Biochemist: How does the starting nanobody sit on its target, a DUF4926 domain-containing protein from Mycolicibacterium?

The target is: MKASVNDSVELVVDVPGETQPWQIPKGTRGVVVEVFQHPVEGYAVDVSLPDASSSTEFRYDNVMLEPDQFIVVRSA

The starting design is: EVQLVESGGGLVQAGGSLRLSCAASGFAFVFHAMGWYRQAPGKQRVVVASITWRGNTNYPDSVKGRFTISRDNAKNTVYLQMNSLKPEDTAVYYCAKMKDMVGDADHWGQGTQVTVSS

Co-folded model of the target and the binder:
Amino acid sequence: MKASVNDSVELVVDVPGETQPWQIPKGTRGVVVEVFQHPVEGYAVDVSLPDASSSTEFRYDNVMLEPDQFIVVRSA
Amino acid sequence: EVQLVESGGGLVQAGGSLRLSCAASGFAFVFHAMGWYRQAPGKQRVVVASITWRGNTNYPDSVKGRFTISRDNAKNTVYLQMNSLKPEDTAVYYCAKMKDMVGDADHWGQGTQVTVSS
Repeated sequence: MKASVNDSVELVVDVPGETQPWQIPKGTRGVVVEVFQHPVEGYAVDVSLPDASSSTEFRYDNVMLEPDQFIVVRSA
Repeated sequence: EVQLVESGGGLVQAGGSLRLSCAASGFAFVFHAMGWYRQAPGKQRVVVASITWRGNTNYPDSVKGRFTISRDNAKNTVYLQMNSLKPEDTAVYYCAKMKDMVGDADHWGQGTQVTVSS
């Protein structure tokens, strides 16, 4: 497995959000909350995004990633 | 390679219903957002339904309440149930692998024709 639950990761591609209509952009950081082995290796990641109207507020979402869509920034 | 194959189109009278199916292969279907687009003659292709990997859905107002997207991850299949059909729903309907929930996609199928007669 490339990562474990509670690892910090960074997206290297844009991906669809779960609760927001727009893409979650590459460079977004998050924390692995769920790992999958089937049908292929997969990771559910909680992400935070800057609020476009305020540099001090964040919005949160969850994304499904495959191993080639992120890098590990810190192992927990 | 990503392959998306639509079926279930046809001719139906206004007020009727159709169910479209899309068989998906070449990617881990369960992990990806899917959607349906349509393109009427002389119009641009527009999204009419999208569904996240967890099953959250999005619809434009023009079809909300009439169209329902669903997925069967065991069969790698996405569906569009279209009820209360109107002549303006006449279009080629495309299954898509979505990049967002509102209109950006990276793959489409070849389409299935839906014709609604008055």

Structural biologist: Every structure and outcome here is computed, with no experimental measurement behind it. Numbering runs sequentially along each chain. Of the nanobody's three binding loops, CDR1 lies against the target's F36, P39 and M64 and reaches E66, CDR2 gathers around the target's E18, and CDR3 follows the target loop from P21 to Q23. This design is our current lead.

Biochemist: Take M to G at position 98 with D to R at position 100, in CDR3. M98 grazes the target's P16, and D100 rests against its W22 and Q23. Does the pair favour or disfavour binding?

Structural biologist: It is predicted to disfavour binding. The variant has no reliable placement, so I can't describe new contacts. Glycine may slacken the loop, or the long, positive arginine may fit poorly.

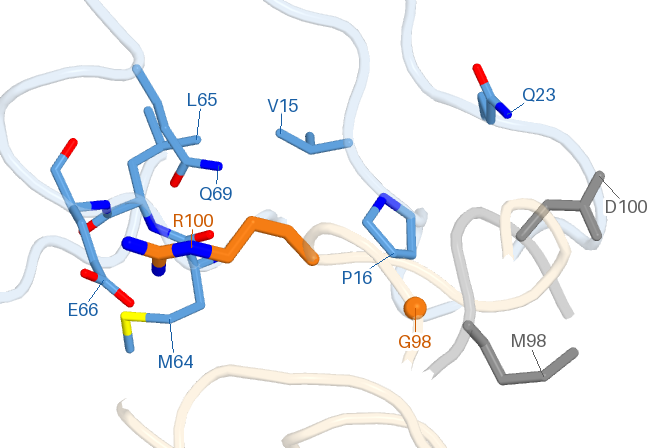
D100R and M98G overlaid on the earlier pose near target P16 and Q23, with old side chains gray, new ones orange and target residues blue. Throughout, dashed lines are the polar contacts of just the one model drawn; some don't hold up in repeat predictions, and the text doesn't count them.

Biochemist: In CDR1, F31 nestles among the target's F36, P39, V40, G42 and M64. Does F to V at position 31 strengthen the hold?

Structural biologist: No, predicted binding gets weaker, and no convincing pose emerges. Valine is still hydrophobic, but probably too short to cover the patch that the ring spans.

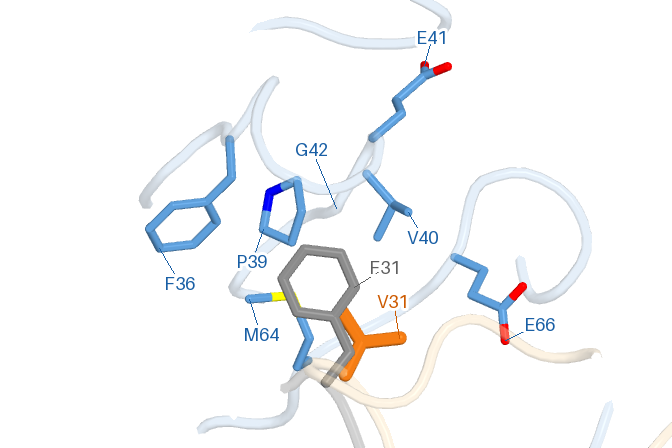
F31V beside target F36, P39, V40 and M64.

Biochemist: Would A to V at position 28 tighten or loosen the grip? This CDR1 alanine only brushes the target's P39, V40 and E66.

Structural biologist: Loosen it, by prediction, leaving the pose uncertain. A branched side chain might crowd the loop, but such faint contacts don't explain the loss.

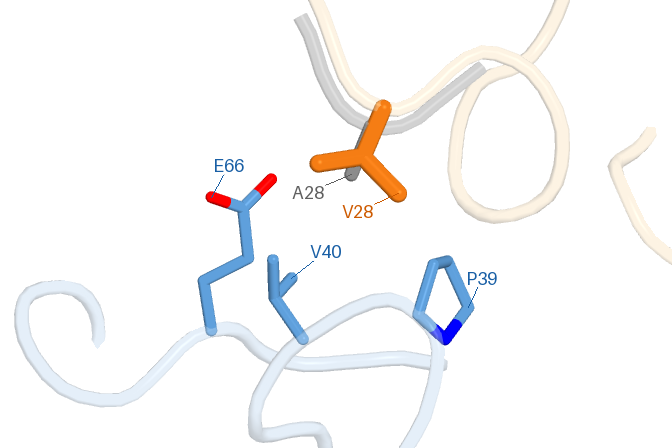
A28V near target P39, V40 and E66.

Biochemist: M101 in CDR3 leans on the target's P21, and their backbones share a hydrogen bond. Is M to D at position 101 favourable for binding?

Structural biologist: It is modelled as unfavourable, without a dependable pose. Aspartate could in principle keep the backbone bond, so I suspect the cost lies in putting a charge against proline's nonpolar ring.

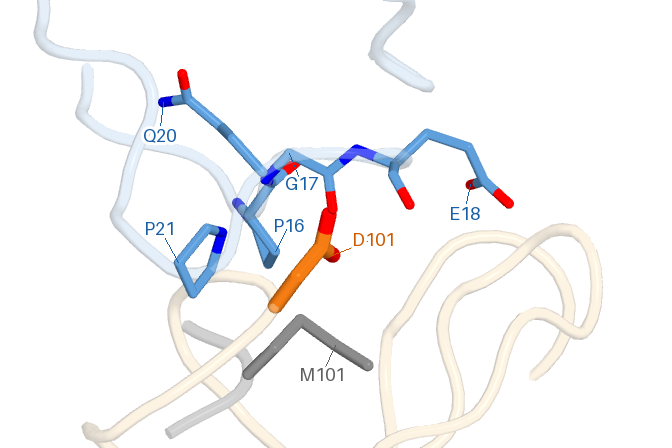
M101D overlaid on the earlier pose near target Q20 and P21.

Biochemist: Consider R to H at position 54, G to Y at position 55 and D to H at position 100. In CDR2, R54 lies along the target's E18 and forms a salt bridge with its E34, while G55 skims E18. D100 meets the target's W22 and Q23. Is the hold stronger?

Structural biologist: No, computed binding weakens, and the new contacts are unresolved. A mostly neutral histidine would probably give up the salt bridge, and tyrosine could strain a glycine turn, but no edit can be singled out.

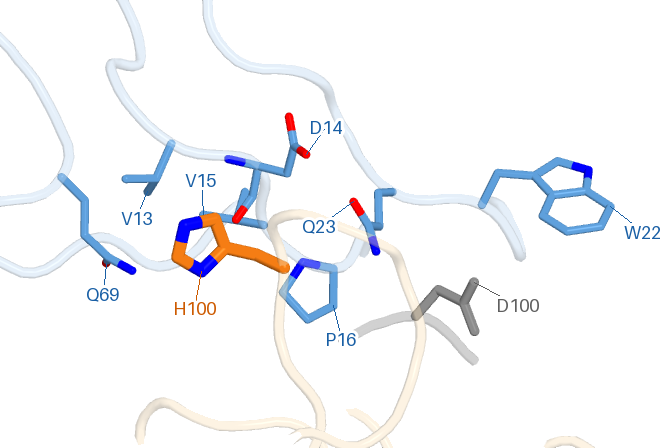
D100H overlaid on the earlier pose near target V15, W22 and Q23.

Biochemist: What does K to H at position 99 do to the grip? K99 in CDR3 makes only glancing contact with the target's V15, P16 and Q23.

Structural biologist: It is expected to loosen it. The variant can't be placed with confidence, and lysine's sparse contacts offer no clear reason.

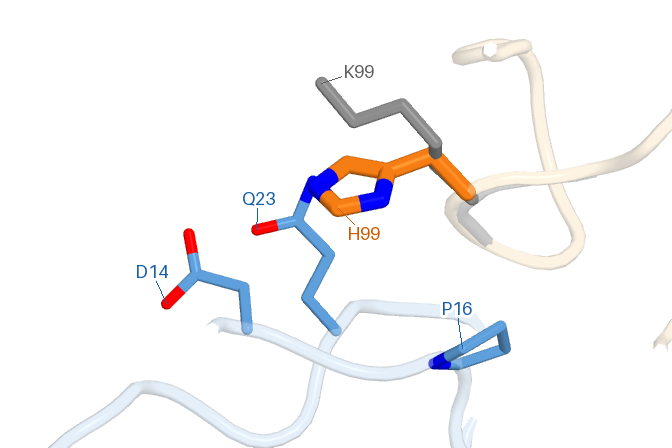
K99H near target D14, P16 and Q23.

Biochemist: Now V to W at position 30, N to R at position 56 and V to Y at position 102. V30 touches the target's P39, N56 hydrogen-bonds to its E18, and V102 sits against its P21 and W22. Do these favour binding?

Structural biologist: They disfavour it in the prediction, which settles on no clear pose. Each loop receives a larger residue, so crowding is plausible, as is loss of the asparagine's hydrogen bond.

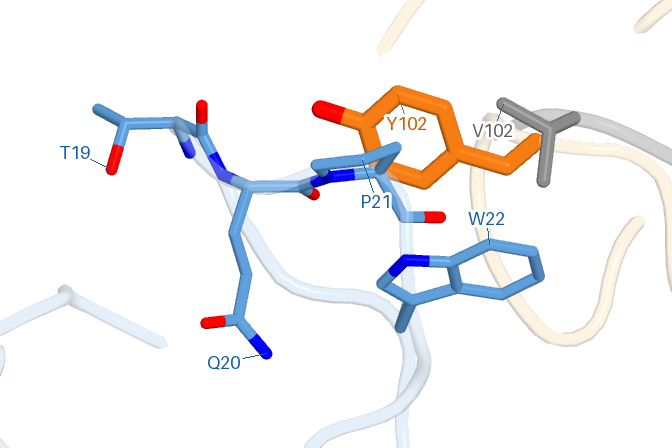
V102Y overlaid on the earlier pose near target P21 and W22.

Biochemist: Does W to F at position 53, with V to T at position 102, strengthen binding? W53 in CDR2 covers the target's F36 and M64, and V102 adjoins its P21 and W22.

Structural biologist: No, modelled binding gets weaker, with the arrangement left in doubt. Both edits reduce nonpolar surface, and either might be responsible.

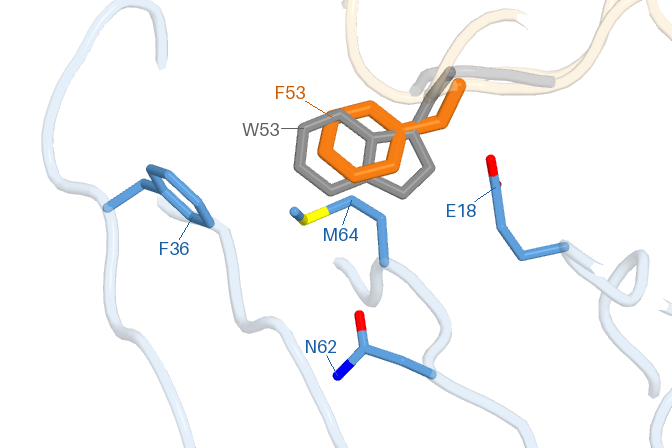
W53F near target E18, F36, N62 and M64.

Biochemist: Take F to Q at position 31, T to Q at position 52 and W to I at position 53. Both old rings contact the target's F36 and M64, while T52 touches and hydrogen-bonds to its E18. Tighter or looser?

Structural biologist: Looser, as computed, and no trustworthy pose results. Removing both rings probably uncovers the hydrophobic patch, and glutamine may be too long to reproduce threonine's bond.

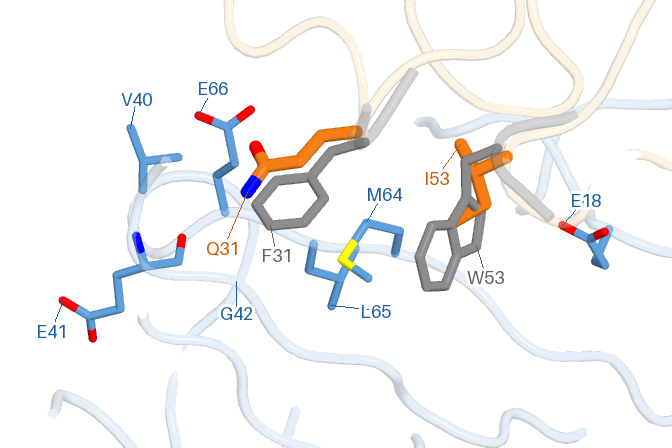
F31Q and W53I overlaid on the earlier pose near target E18, V40 and M64.

Biochemist: V30 rests on the target's P39. Does V to D at position 30 favour or disfavour binding?

Structural biologist: It disfavours predicted binding. The placement is unclear, but aspartate would likely pay to shed water beside a proline ring that offers no polar partner.

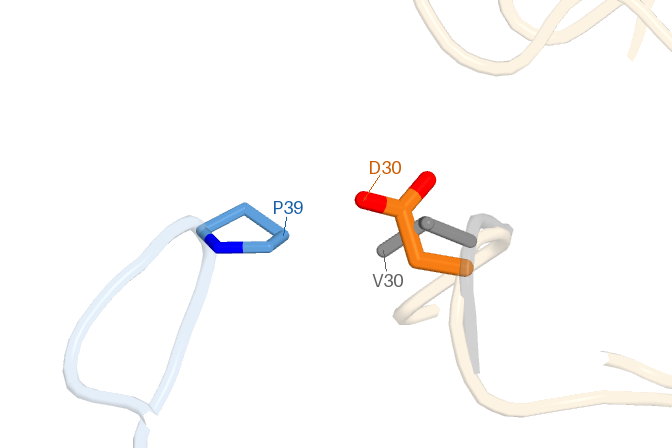
V30D overlaid on the earlier pose beside target P39.

Biochemist: Back to F31, in the target's patch around F36, P39 and M64. Does F to K at position 31 strengthen the hold?

Structural biologist: No, the hold is predicted to weaken, and the binder finds no definite position. Despite the target's nearby acidic residues, a flexible, charged chain seems a poor substitute for the ring.

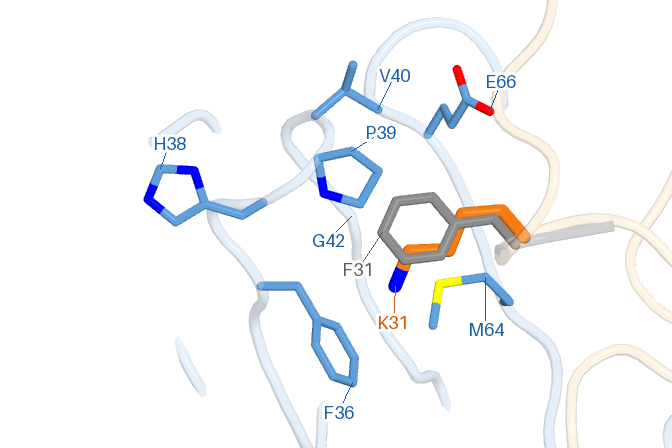
F31K overlaid on the earlier pose near target F36, P39, M64 and E66.

Biochemist: Would A to D at position 33, G to N at position 55 and N to S at position 56 tighten the grip? A33 contacts the target's P16, G55 grazes its E18, and N56 hydrogen-bonds to that glutamate.

Structural biologist: They are expected to loosen it, so the starting design remains the current lead. Without a credible pose, I can only suggest that aspartate is poorly suited to the proline, or that serine falls short of the glutamate.

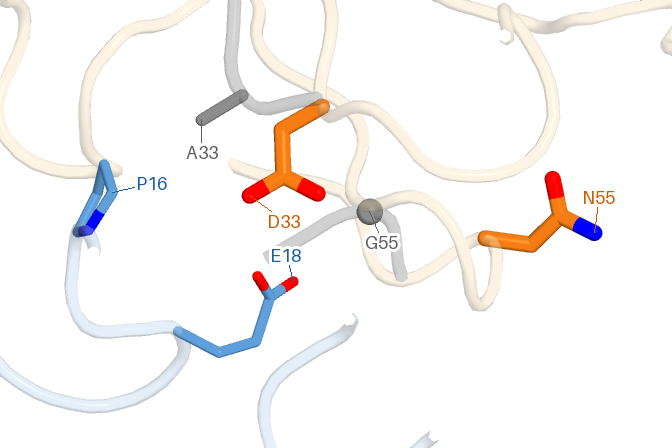
A33D and G55N near target P16 and E18.

Biochemist: Consider W to Y at position 53 with N to Y at position 58, both in CDR2. W53 lies over the target's F36 and M64, and N58 has no consistent contact. Favourable or unfavourable?

Structural biologist: Strongly favourable for predicted binding, and this variant becomes the current lead. Y53 sits against the target's E18 and M64 and hydrogen-bonds to its strand residue N62. Y58 meets the target's Q20 and P21 and hydrogen-bonds to the backbone of E18 and Q20. The binder's R54 loses its salt bridge to target E34, but gains contact with N62 and a backbone hydrogen bond with E18.

Tyrosine probably suits these partly polar surfaces because it offers both a ring and a hydroxyl. I can't divide the credit between the edits.

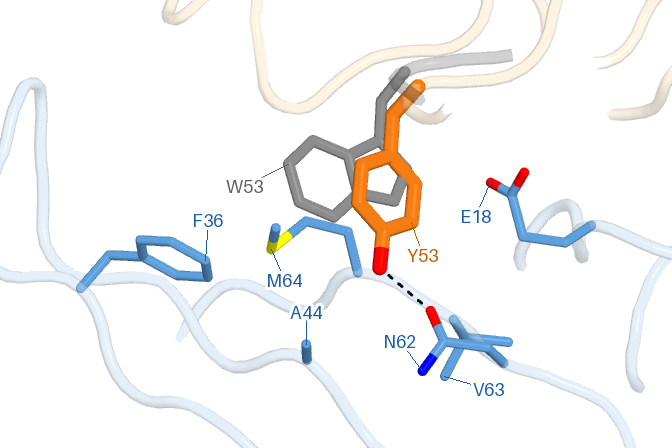
W53Y among target E18, F36, N62 and M64.

Biochemist: With both tyrosines carried forward, does H to K at position 32 strengthen binding? H32 in CDR1 hydrogen-bonds to the target's E66.

Structural biologist: Yes, it strengthens computed binding and joins the current lead. K32 forms a salt bridge with that glutamate, and lysine's dependable positive charge is the likely advantage. The binder's F31 also reaches target E66, and Y53 gains a backbone hydrogen bond with target E18, while K99 loses one with target Q23.

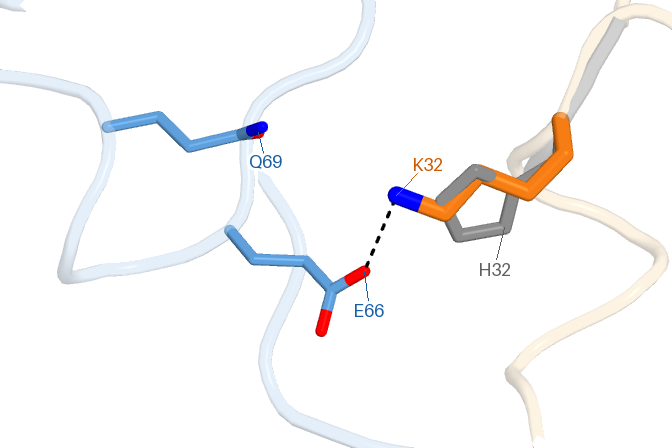
H32K near target E66 and Q69.

Biochemist: Take K to S at position 32, Y to F at position 53 and K to R at position 99. K32 pairs with the target's E66, Y53 bonds to its N62 and E18 and touches M64, and K99 brushes its V15, P16 and Q23. Does the grip tighten or loosen?

Structural biologist: The predicted grip loosens greatly, so the current lead stands. No pose is secure, but serine cannot make the salt bridge and phenylalanine lacks the hydroxyl. Both losses may matter, and arginine's share is unknown.

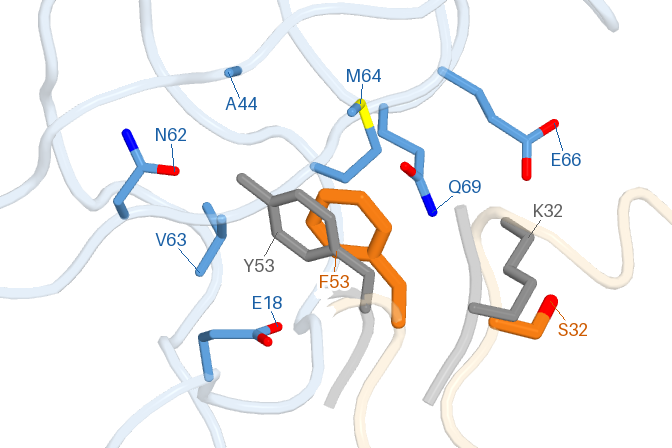
Y53F and K32S near target E18, N62, M64 and E66.

Biochemist: In CDR3, consider K to G at position 99, D to V at position 100 and V to L at position 102. K99 skims the target's V15, P16 and Q23, D100 meets its W22 and Q23, and V102 its P21 and W22. Do these favour binding?

Structural biologist: They favour it in the prediction, and all three enter the current lead. G99 and V100 make backbone hydrogen bonds with the target's W22. V100 also lies against the target's D14, V15 and Q23, while the binder's L102, S50 and T52 contact W22. The binder gives up F31's contact with target E66, A33's with P16, and Y53's backbone bond with E18.

Glycine may let the loop fit around the tryptophan, and valine removes a negative charge near the target's D14, though the gain belongs to the set.

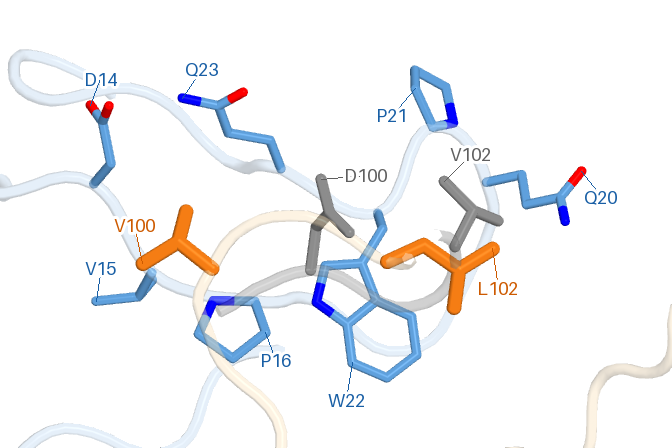
D100V and V102L near target D14, V15, W22 and Q23.

Biochemist: Do F to V at position 31, S to L at position 50 and G to N at position 99 strengthen the hold? F31 occupies the target's patch around F36 and M64, S50 in CDR2 touches its W22, and G99 has a backbone bond to that tryptophan.

Structural biologist: No, modelled binding gets far weaker, with no reliable pose, and the current lead stays. Valine at 31 is already unfavourable alone in the starting design, and the larger residues at 50 and 99 may also crowd the tryptophan.

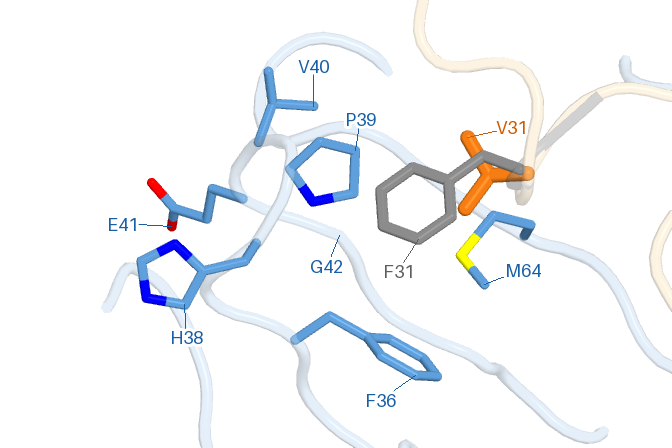
F31V overlaid on the earlier pose near target F36, P39 and M64.

Biochemist: Which design comes out best overall?

Structural biologist: The one carrying K32, Y53, Y58, G99, V100 and L102. It is predicted to bind far better than the start, with a confidently modelled interface.

Its sequence is: EVQLVESGGGLVQAGGSLRLSCAASGFAFVFKAMGWYRQAPGKQRVVVASITYRGNTYYPDSVKGRFTISRDNAKNTVYLQMNSLKPEDTAVYYCAKMGVMLGDADHWGQGTQVTVSS

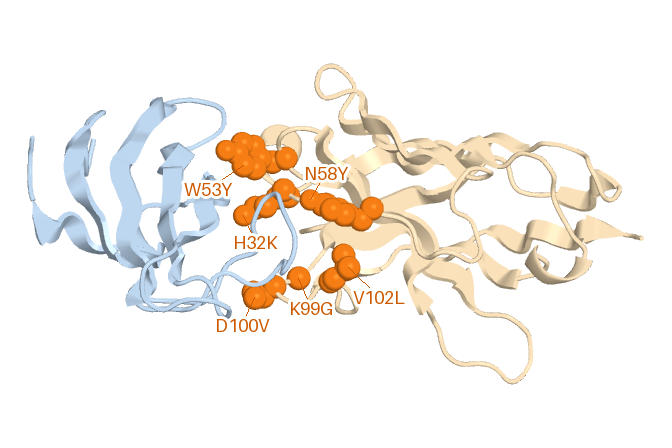
The whole final complex, with the target pale blue, the binder pale orange and side chains that differ from the start as orange spheres.

Biochemist: So what does this target want from a binder?

Structural biologist: In CDR1, the predictions favour phenylalanine at 31 for the target's hydrophobic patch around F36 and M64, a small nonpolar residue at 30 against its P39, and lysine at 32 opposite its E66.

In CDR2, they favour tyrosines at 53 and 58, supported as a pair, reaching the target's N62 and its backbone at E18. The binder's short, polar T52 and N56 supply further hydrogen bonds to that glutamate.

In CDR3, they favour glycine at 99 together with aliphatic residues at 100 and 102. These join the binder's A33, S50, T52 and Y58 in surrounding the target's W22.

They argue against replacing the ring at 31 with valine or lysine, and against aspartate at 30 or 101, valine at 28 or histidine at 99. More tentatively, since the evidence comes from combined edits, they discourage removing the hydroxyl at 53 or adding bulk at 50 and 55.